Side-chain replacements in a minibinder against RPABC3

The target was subunit RPABC3 of DNA-directed RNA polymerases I, II, and III, from Nosematidae.

Target sequence: MILLNKKMVVSDIDKEGKLYSNVSRAYLKADDSTEIVLDYHSILLRISKDDVLYLQLFEGEEKVECEYQMNGMVYKIEDLDGRVEVWISFGGLLMIQKIAKDQIVGLNDRSRVSLAISKV

Starting binder sequence: NEEIEEALASFPPDVRAAVREFIASPSDRPRIQAYPFEDDDGNVAQLFVRVAGGEAILDVVVLEEEEQ

Computed backbone of the complex, before any changes:
Amino acid sequence: MILLNKKMVVSDIDKEGKLYSNVSRAYLKADDSTEIVLDYHSILLRISKDDVLYLQLFEGEEKVECEYQMNGMVYKIEDLDGRVEVWISFGGLLMIQKIAKDQIVGLNDRSRVSLAISKV
Amino acid sequence: NEEIEEALASFPPDVRAAVREFIASPSDRPRIQAYPFEDDDGNVAQLFVRVAGGEAILDVVVLEEEEQ
């Protein structure tokens, strides 16, 4: 089941410093006010501020055509006044998704998910 | 090839099988896939595999276990 299917712009990378030498933190924004904070393997995947990324988040571990894919699990969902923060761990690499509540369908705490990324 | 199989020997069987299938899949574009596993010390880890131009690169990210 597809949970997110969106083009997003990289607004910042590592603006609060780095956690690990091979991991960077990207800050992504979409035109519908969706925001994502994402940890990723920065040596293997090279992205820069202002890049446009195509992100697919889906339930399960299906292999899809993409440049970069990680499997993880939802471990926290917080409801904040019509918005939702979804916290996902990909083996310890963090993703935080801030999204309108009506765009969340079928996503539960402990759901297994996959994130696929391609550069546009 | 033998170098990839030697590198995979230290990983769980399901990770090894998945990586072999990923490497064997045809593609003319670079692809990166991550495989979560638990290392021998109980740490959460991910094996990243990048396939490009008939070659594969493996790299492990080990992160501290999250407090519950």

All structures and all effects of sequence changes were inferred from computer predictions, and none was measured.

Variant 1. The predicted effect of I57V on binding, judged against the starting design as the first template, was neutral. Ile57, in the binder's third strand, had only grazed target Leu44, so shortening it probably gave up little. The variant could not be placed on the target with confidence, and the template was kept.

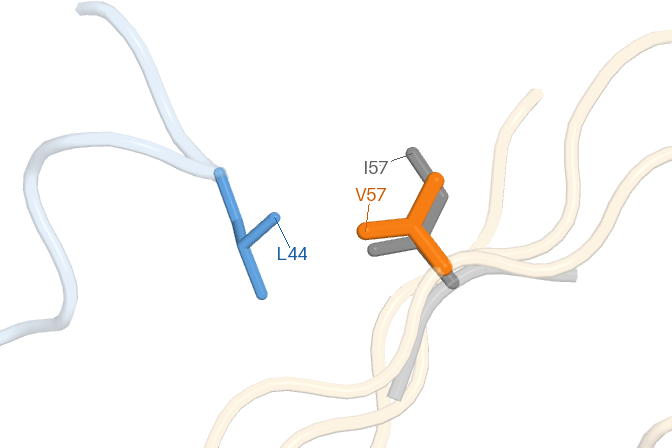
I57V beside target Leu44, with the old side chain in gray, the new one in orange and the target's residues in blue. Each close-up shows one of several predicted models, with close polar atoms joined by dashes; a bond that most other predictions lack is treated as absent in the text.

Variant 2. For the E67S variant, predicted affinity stayed level with the template. Binder Glu67 lay in a loop near the C-terminus and had no lasting contact with the target, which may be why its charge was dispensable. No reliable pose emerged, and serine was not adopted.

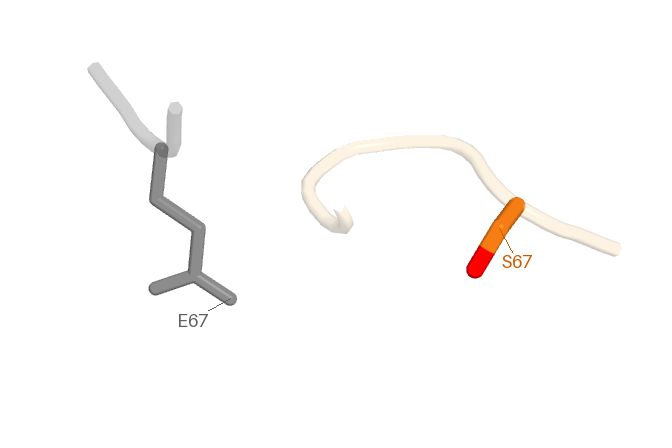
E67S, with the variant laid onto the earlier design's pose and no target residue near enough to draw.

Variant 3. When S25R was introduced, modelled binding was left essentially unchanged. Ser25, in a binder loop, had not engaged the target steadily. The placement of the variant was uncertain, so nothing showed that the longer, positively charged arginine had found a partner. The template stood.

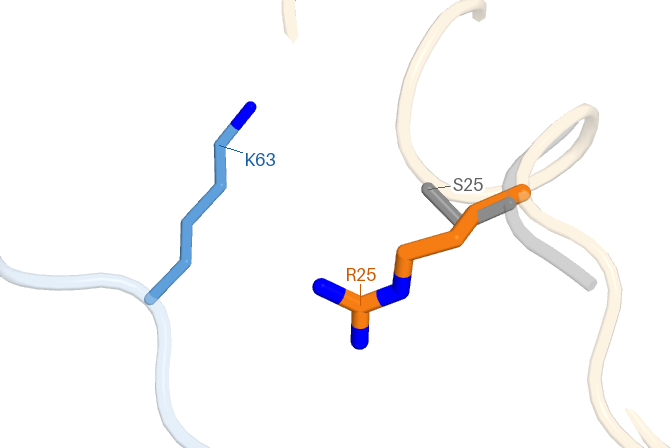
S25R with target Lys63.

Variant 4. The computed effect of A34Y+L63I was a reduction in binding, and the pair was dropped. Ala34, in the binder's first strand, had formed a backbone hydrogen bond with target Gln69 and rested against Met70. Binder Leu63 had reached from a loop to target Tyr20, Gly92 and Leu93. A tyrosine might have crowded the paired strands, but with two replacements and no dependable pose, neither could be singled out.

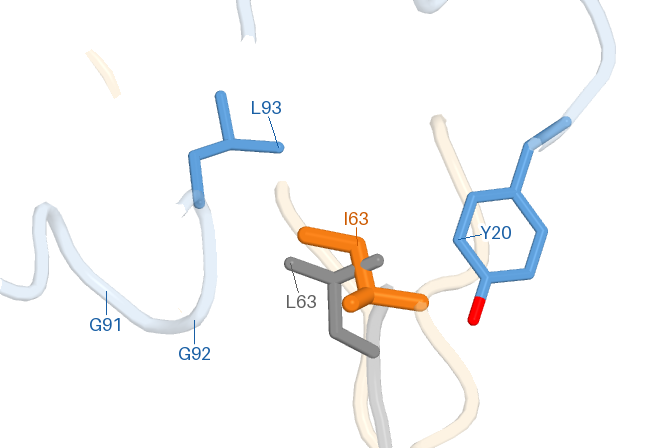
The L63I replacement with target Tyr20, Gly91, Gly92 and Leu93.

Variant 5. With V60I, expected affinity held steady. Val60, in the binder's third strand, had only brushed target Asn22, so an extra methylene there probably had little to act on. The bound arrangement was unresolved, and valine stayed.

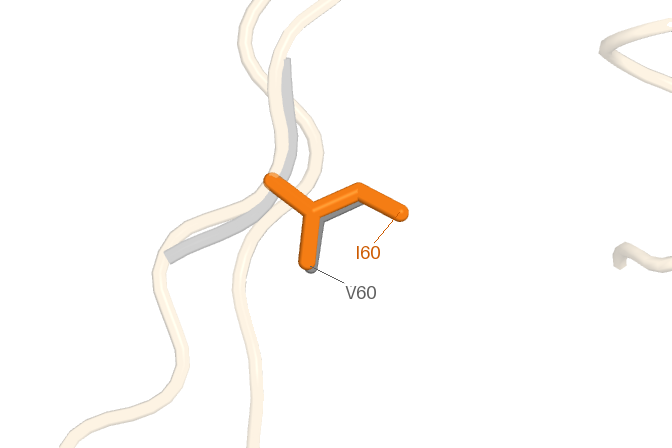
V60I, with no target residue within drawing range.

Variant 6. When I32F was introduced, predicted binding was weakened. Ile32, in the binder's first strand, had nestled against target Leu44, Leu45 and Tyr68 while its backbone hydrogen-bonded to target Glu67 and Gln69. Phenylalanine is also hydrophobic, but its broad, flat ring may have fitted poorly in a space suited to a branched aliphatic chain. No trustworthy pose was available to check this, and isoleucine was retained.

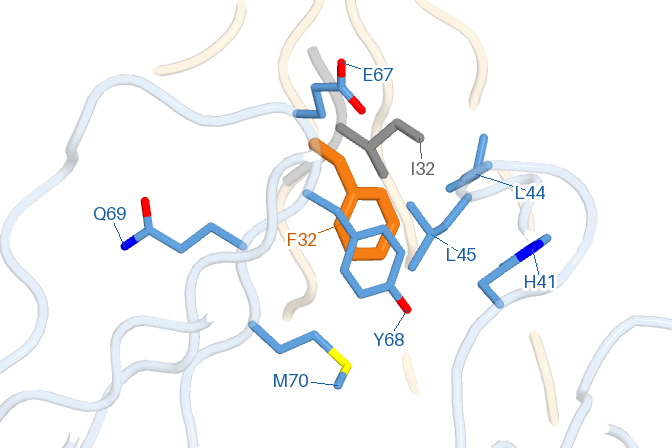
I32F among target His41, Leu44, Leu45, Glu67, Tyr68, Gln69 and Met70.

Variant 7. The modelled effect of I32Q+E66A was a reduction in binding, and the variant, which had no clear pose, was set aside. Binder Glu66 was a loop residue without a stable target contact, whereas Gln32 would have brought a polar amide to the greasy patch that Ile32 covered. Position 32 was the likelier cause, although the replacements were not separated. Together with I32F, this suggested that both shape and hydrophobicity mattered there.

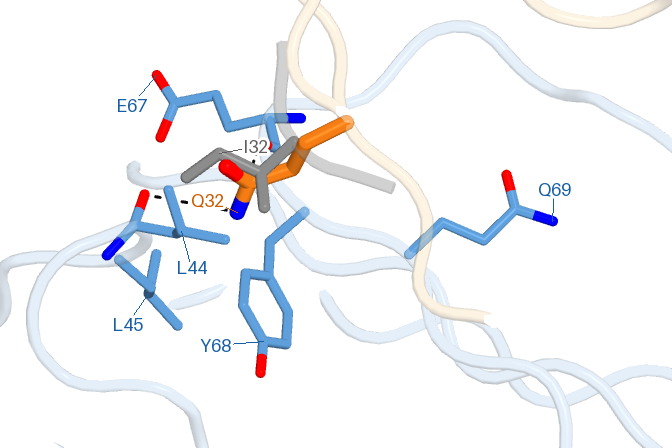
The I32Q replacement with target Leu44, Leu45, Glu67, Tyr68 and Gln69.

Variant 8. For the L63P variant, computed affinity stayed about level. Proline preserved the leucine's contacts with target Gly92 and Leu93 but no longer reached Tyr20. Elsewhere, binder Ile57 settled against target Leu44, and binder Val44 lost touch with target Gly91. These shifts may have offset one another. The loop evidently tolerated a smaller, more rigid residue, but the template was not changed.

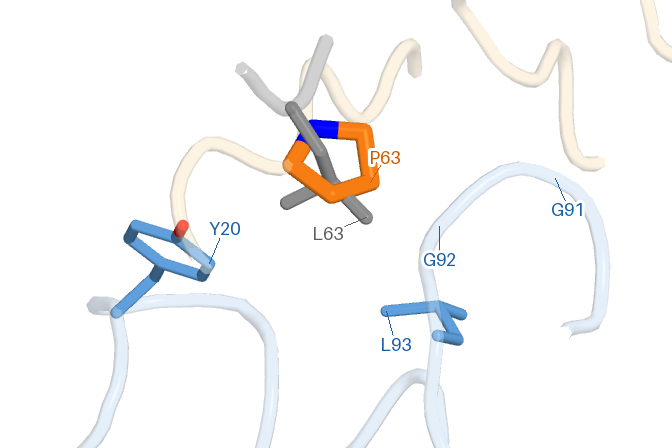
L63P with target Tyr20, Gly91, Gly92 and Leu93.

Variant 9. When R50K was introduced, predicted binding was improved. Arg50, in the binder's second strand, had simply lain against target Leu44. Lysine kept that contact and added a hydrogen bond to the backbone of the same residue. Both side chains are positive, so the gain probably came from geometry, with the compact amine reaching a loop carbonyl more readily than the wide guanidinium group. This variant became the template.

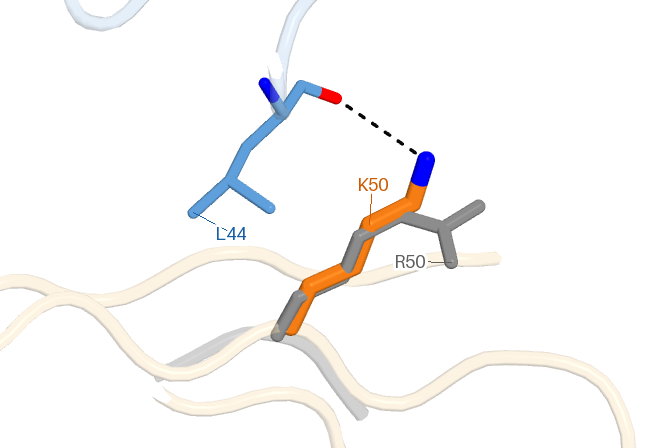
R50K next to target Leu44.

Variant 10. The expected effect of Q46N on binding, judged against the new template, was an improvement. Gln46, also in the binder's second strand, had hydrogen-bonded to the backbone of target Phe90 and leaned on Gly91. Asparagine hydrogen-bonded to the backbones of both. Glycine leaves the main chain accessible, and an amide held one methylene closer to the binder seemed better placed to use it, with less flexibility to lose. Asn46 joined Lys50 in the template.

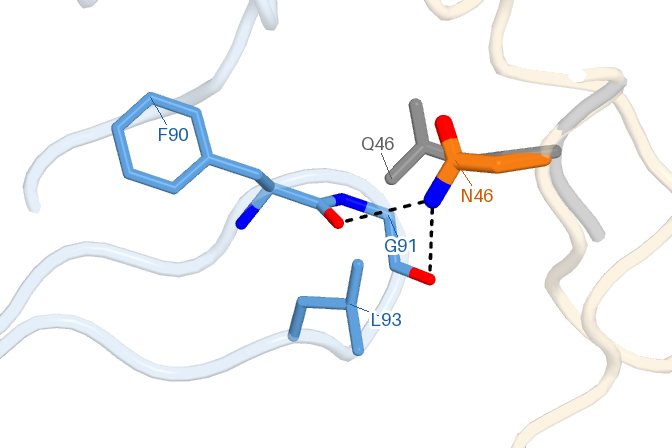
Q46N with target Phe90, Gly91 and Leu93.

Variant 11. For the Q33E variant, modelled affinity was about the same as the template's. Glutamate, in the binder's first strand, still lay against target Gln69 but lost the glutamine's hydrogen bond to that residue's backbone, as might be expected of a carboxylate that cannot donate one. Binder Lys50 also lost its hydrogen bond to target Leu44. In apparent compensation, the backbone of binder Ala34 bonded to target Asn71, and binder Asn46 packed against target Gly91. Gln33 was kept.

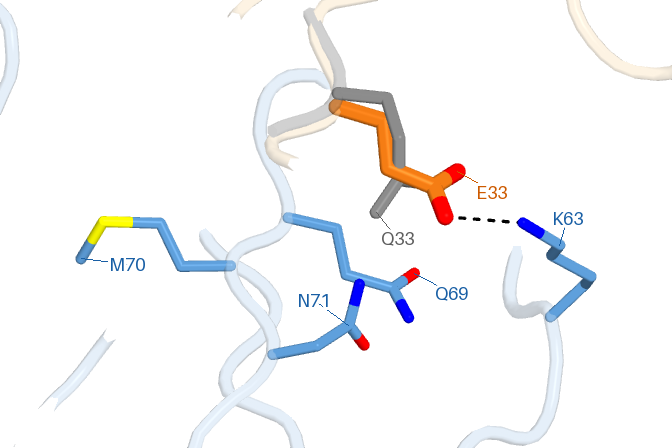
Q33E with target Lys63, Gln69, Met70 and Asn71.

Variant 12. When Q33E+A34F was introduced, predicted binding was greatly weakened, and the variant was discarded without a credible pose. Because Q33E alone had been neutral in the same template, the loss pointed to Phe34, either by itself or in combination with the glutamate. The binder's Ala34 had sat against target Met70 where the two backbones paired, and an aromatic ring probably could not fit without prying them apart.

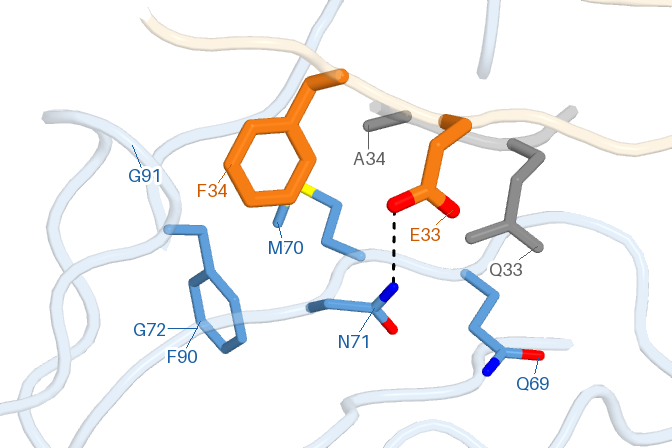
Q33E+A34F with target Gln69, Met70, Asn71, Gly72, Phe90 and Gly91.

Variant 13. The computed effect of E21A was neutral. Glu21, in the binder's second helix, had made only glancing contact with target Lys63, and alanine made no persistent contact at all. Despite their opposite charges, the glutamate and lysine appeared to contribute little as a pair. The template remained as it was.

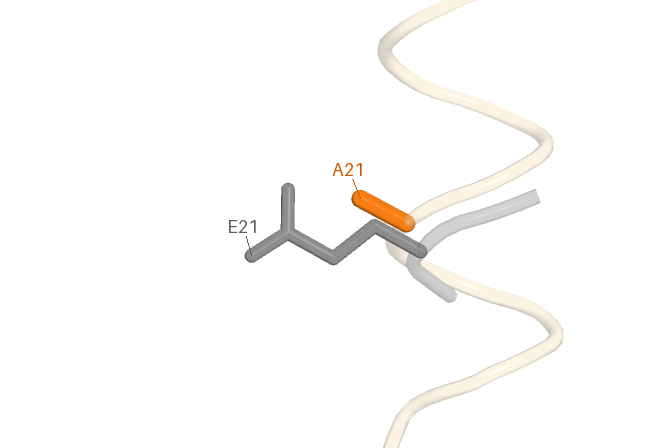
E21A, with no target residue close enough to be shown.

Variant 14. For the V44P+L63V variant, predicted affinity rose. In the binder's second strand, Val44 had touched target Gly91, and proline extended this contact to Gly92. In the binder loop, Val63 kept target Gly92 but gave up the leucine's contacts with Tyr20 and Leu93. Compact side chains may have suited the close approach that this glycine pair allows, but the contacts did not fully explain the gain, and neither replacement was tested alone. Both entered the template.

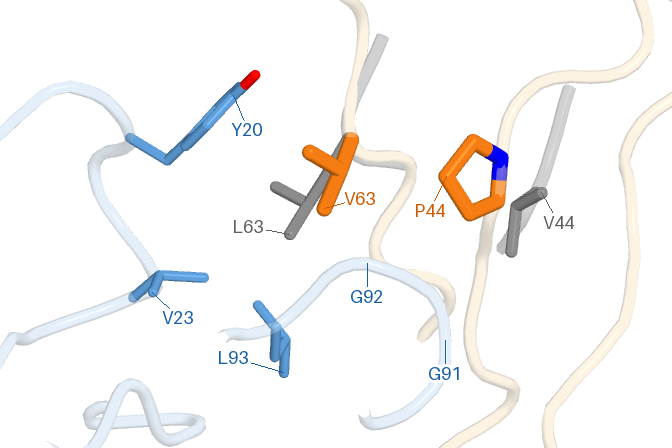
V44P+L63V with target Tyr20, Val23, Gly91, Gly92 and Leu93.

Variant 15. When F48I+I57L was introduced, modelled binding was severely weakened, and no convincing pose was found. Phe48, in the binder's second strand, had spanned target His41, Leu44, Tyr68, Met70 and Leu93, a largely hydrophobic surface that isoleucine would struggle to cover. Binder Ile57 was peripheral and had tolerated valine earlier. Loss of the ring was therefore the more plausible cause, though it was not isolated. Neither replacement was kept.

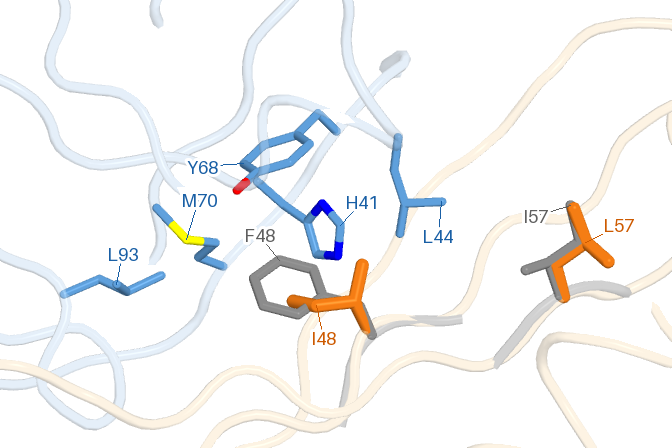
F48I+I57L laid onto the earlier design's pose, with target His41, Leu44, Tyr68, Met70 and Leu93.

Variant 16. The predicted effect of A34L+A45S was a large reduction in binding, and the pair was rejected. Binder Leu34 retained the alanine's backbone bond to target Gln69 and its contact with Met70, but Ser45, in the second strand, lost the backbone bond that Ala45 had made with target Gly91. Binder Gln33 also lost its hydrogen bond to target Gln69, while binder Pro36 and Pro44 parted from target Asn71 and Gly91, respectively. New packing of binder Asn46 on target Gly91 and binder Val63 on target Leu93 did not make up for this. The bulkier leucine may have displaced its neighbors, in keeping with the other enlargements at position 34, but serine could have contributed too.

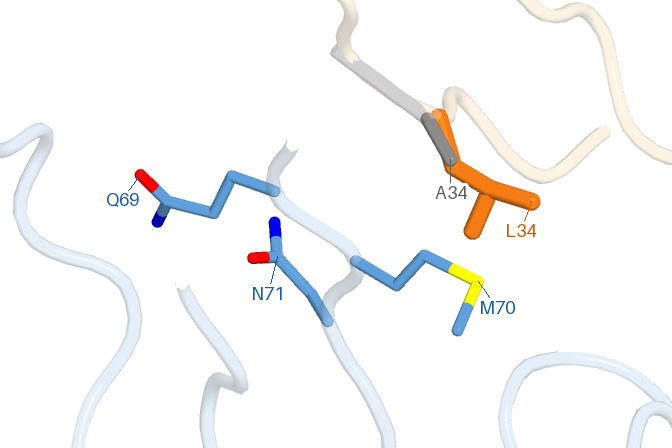
The A34L replacement with target Gln69, Met70 and Asn71.

Variant 17. With E67S, now made in the updated template, expected affinity again stayed level. Neither glutamate nor serine at this binder loop position held a steady contact with the target, consistent with the earlier result. Glutamate stayed.

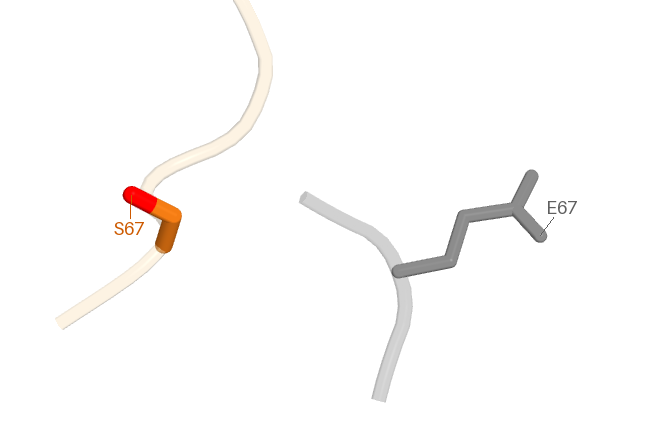
E67S, with the old binder laid onto the new pose and no target residue near enough to draw.

Variant 18. When E64P was introduced, predicted binding was improved. Binder Glu64, in the loop after the third strand, had hydrogen-bonded through its backbone to target Tyr20. Proline traded that bond for packing against the tyrosine, and binder Glu67 came to rest on Tyr20 as well, although binder Pro44 lost contact with target Gly91. Proline rings often sit well against aromatic side chains, and this one may also have stiffened the loop. The replacement was carried forward.

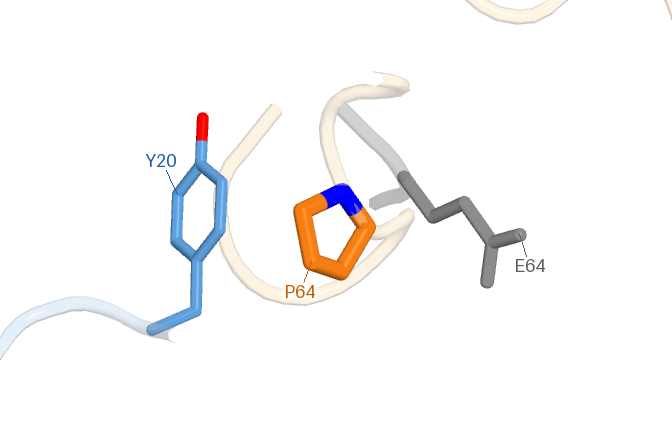
E64P beside target Tyr20.

The best design overall was variant 18, carrying V44P+Q46N+R50K+L63V+E64P. It was predicted to bind far better than the starting design, and its interface was modelled with confidence.

Final binder sequence: NEEIEEALASFPPDVRAAVREFIASPSDRPRIQAYPFEDDDGNPANLFVKVAGGEAILDVVVVPEEEQ

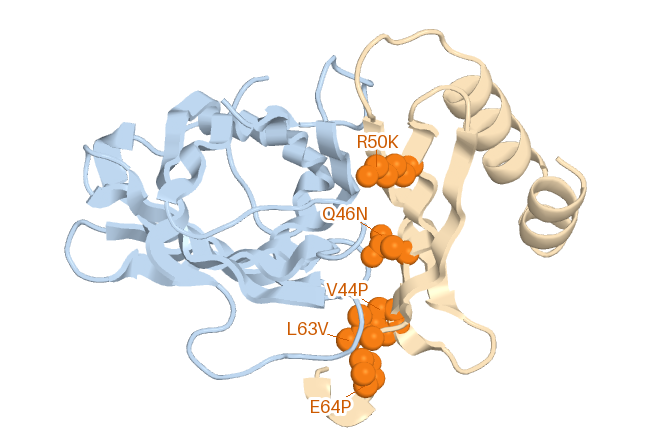
The whole final complex, with the target in pale blue, the binder in pale orange and the side chains that differ from the start as orange spheres.

For this target, the predictions favored a binder strand paired backbone to backbone with target Glu67 and Gln69, flanked by a closely fitted hydrophobic core. That meant a branched aliphatic residue, Ile32, against target Leu44, Leu45 and Tyr68, a small Ala34 against target Met70, and an aromatic Phe48 across the surface running from target His41 to Leu93.

Around the core, they favored hydrogen bond donors that reached exposed target backbone: Lys50 to target Leu44, and the short amide of Asn46 to target Phe90 and Gly91. Binder Ala45 added a backbone bond to Gly91, and binder Asp59 bonded to target Asn22 and His41, though it was never varied. At the target's loops, compact nonpolar residues were preferred, with Pro44 and Val63, tested only together, on target Gly92 and Pro64 on target Tyr20.

The predictions argued against an aromatic residue at binder position 32. On the evidence of paired replacements, they also disfavored a polar residue there, added bulk at 34, loss of the ring at 48 and possibly serine at 45. The single replacements tried at binder positions 21, 25, 33, 57, 60 and 67 made little predicted difference.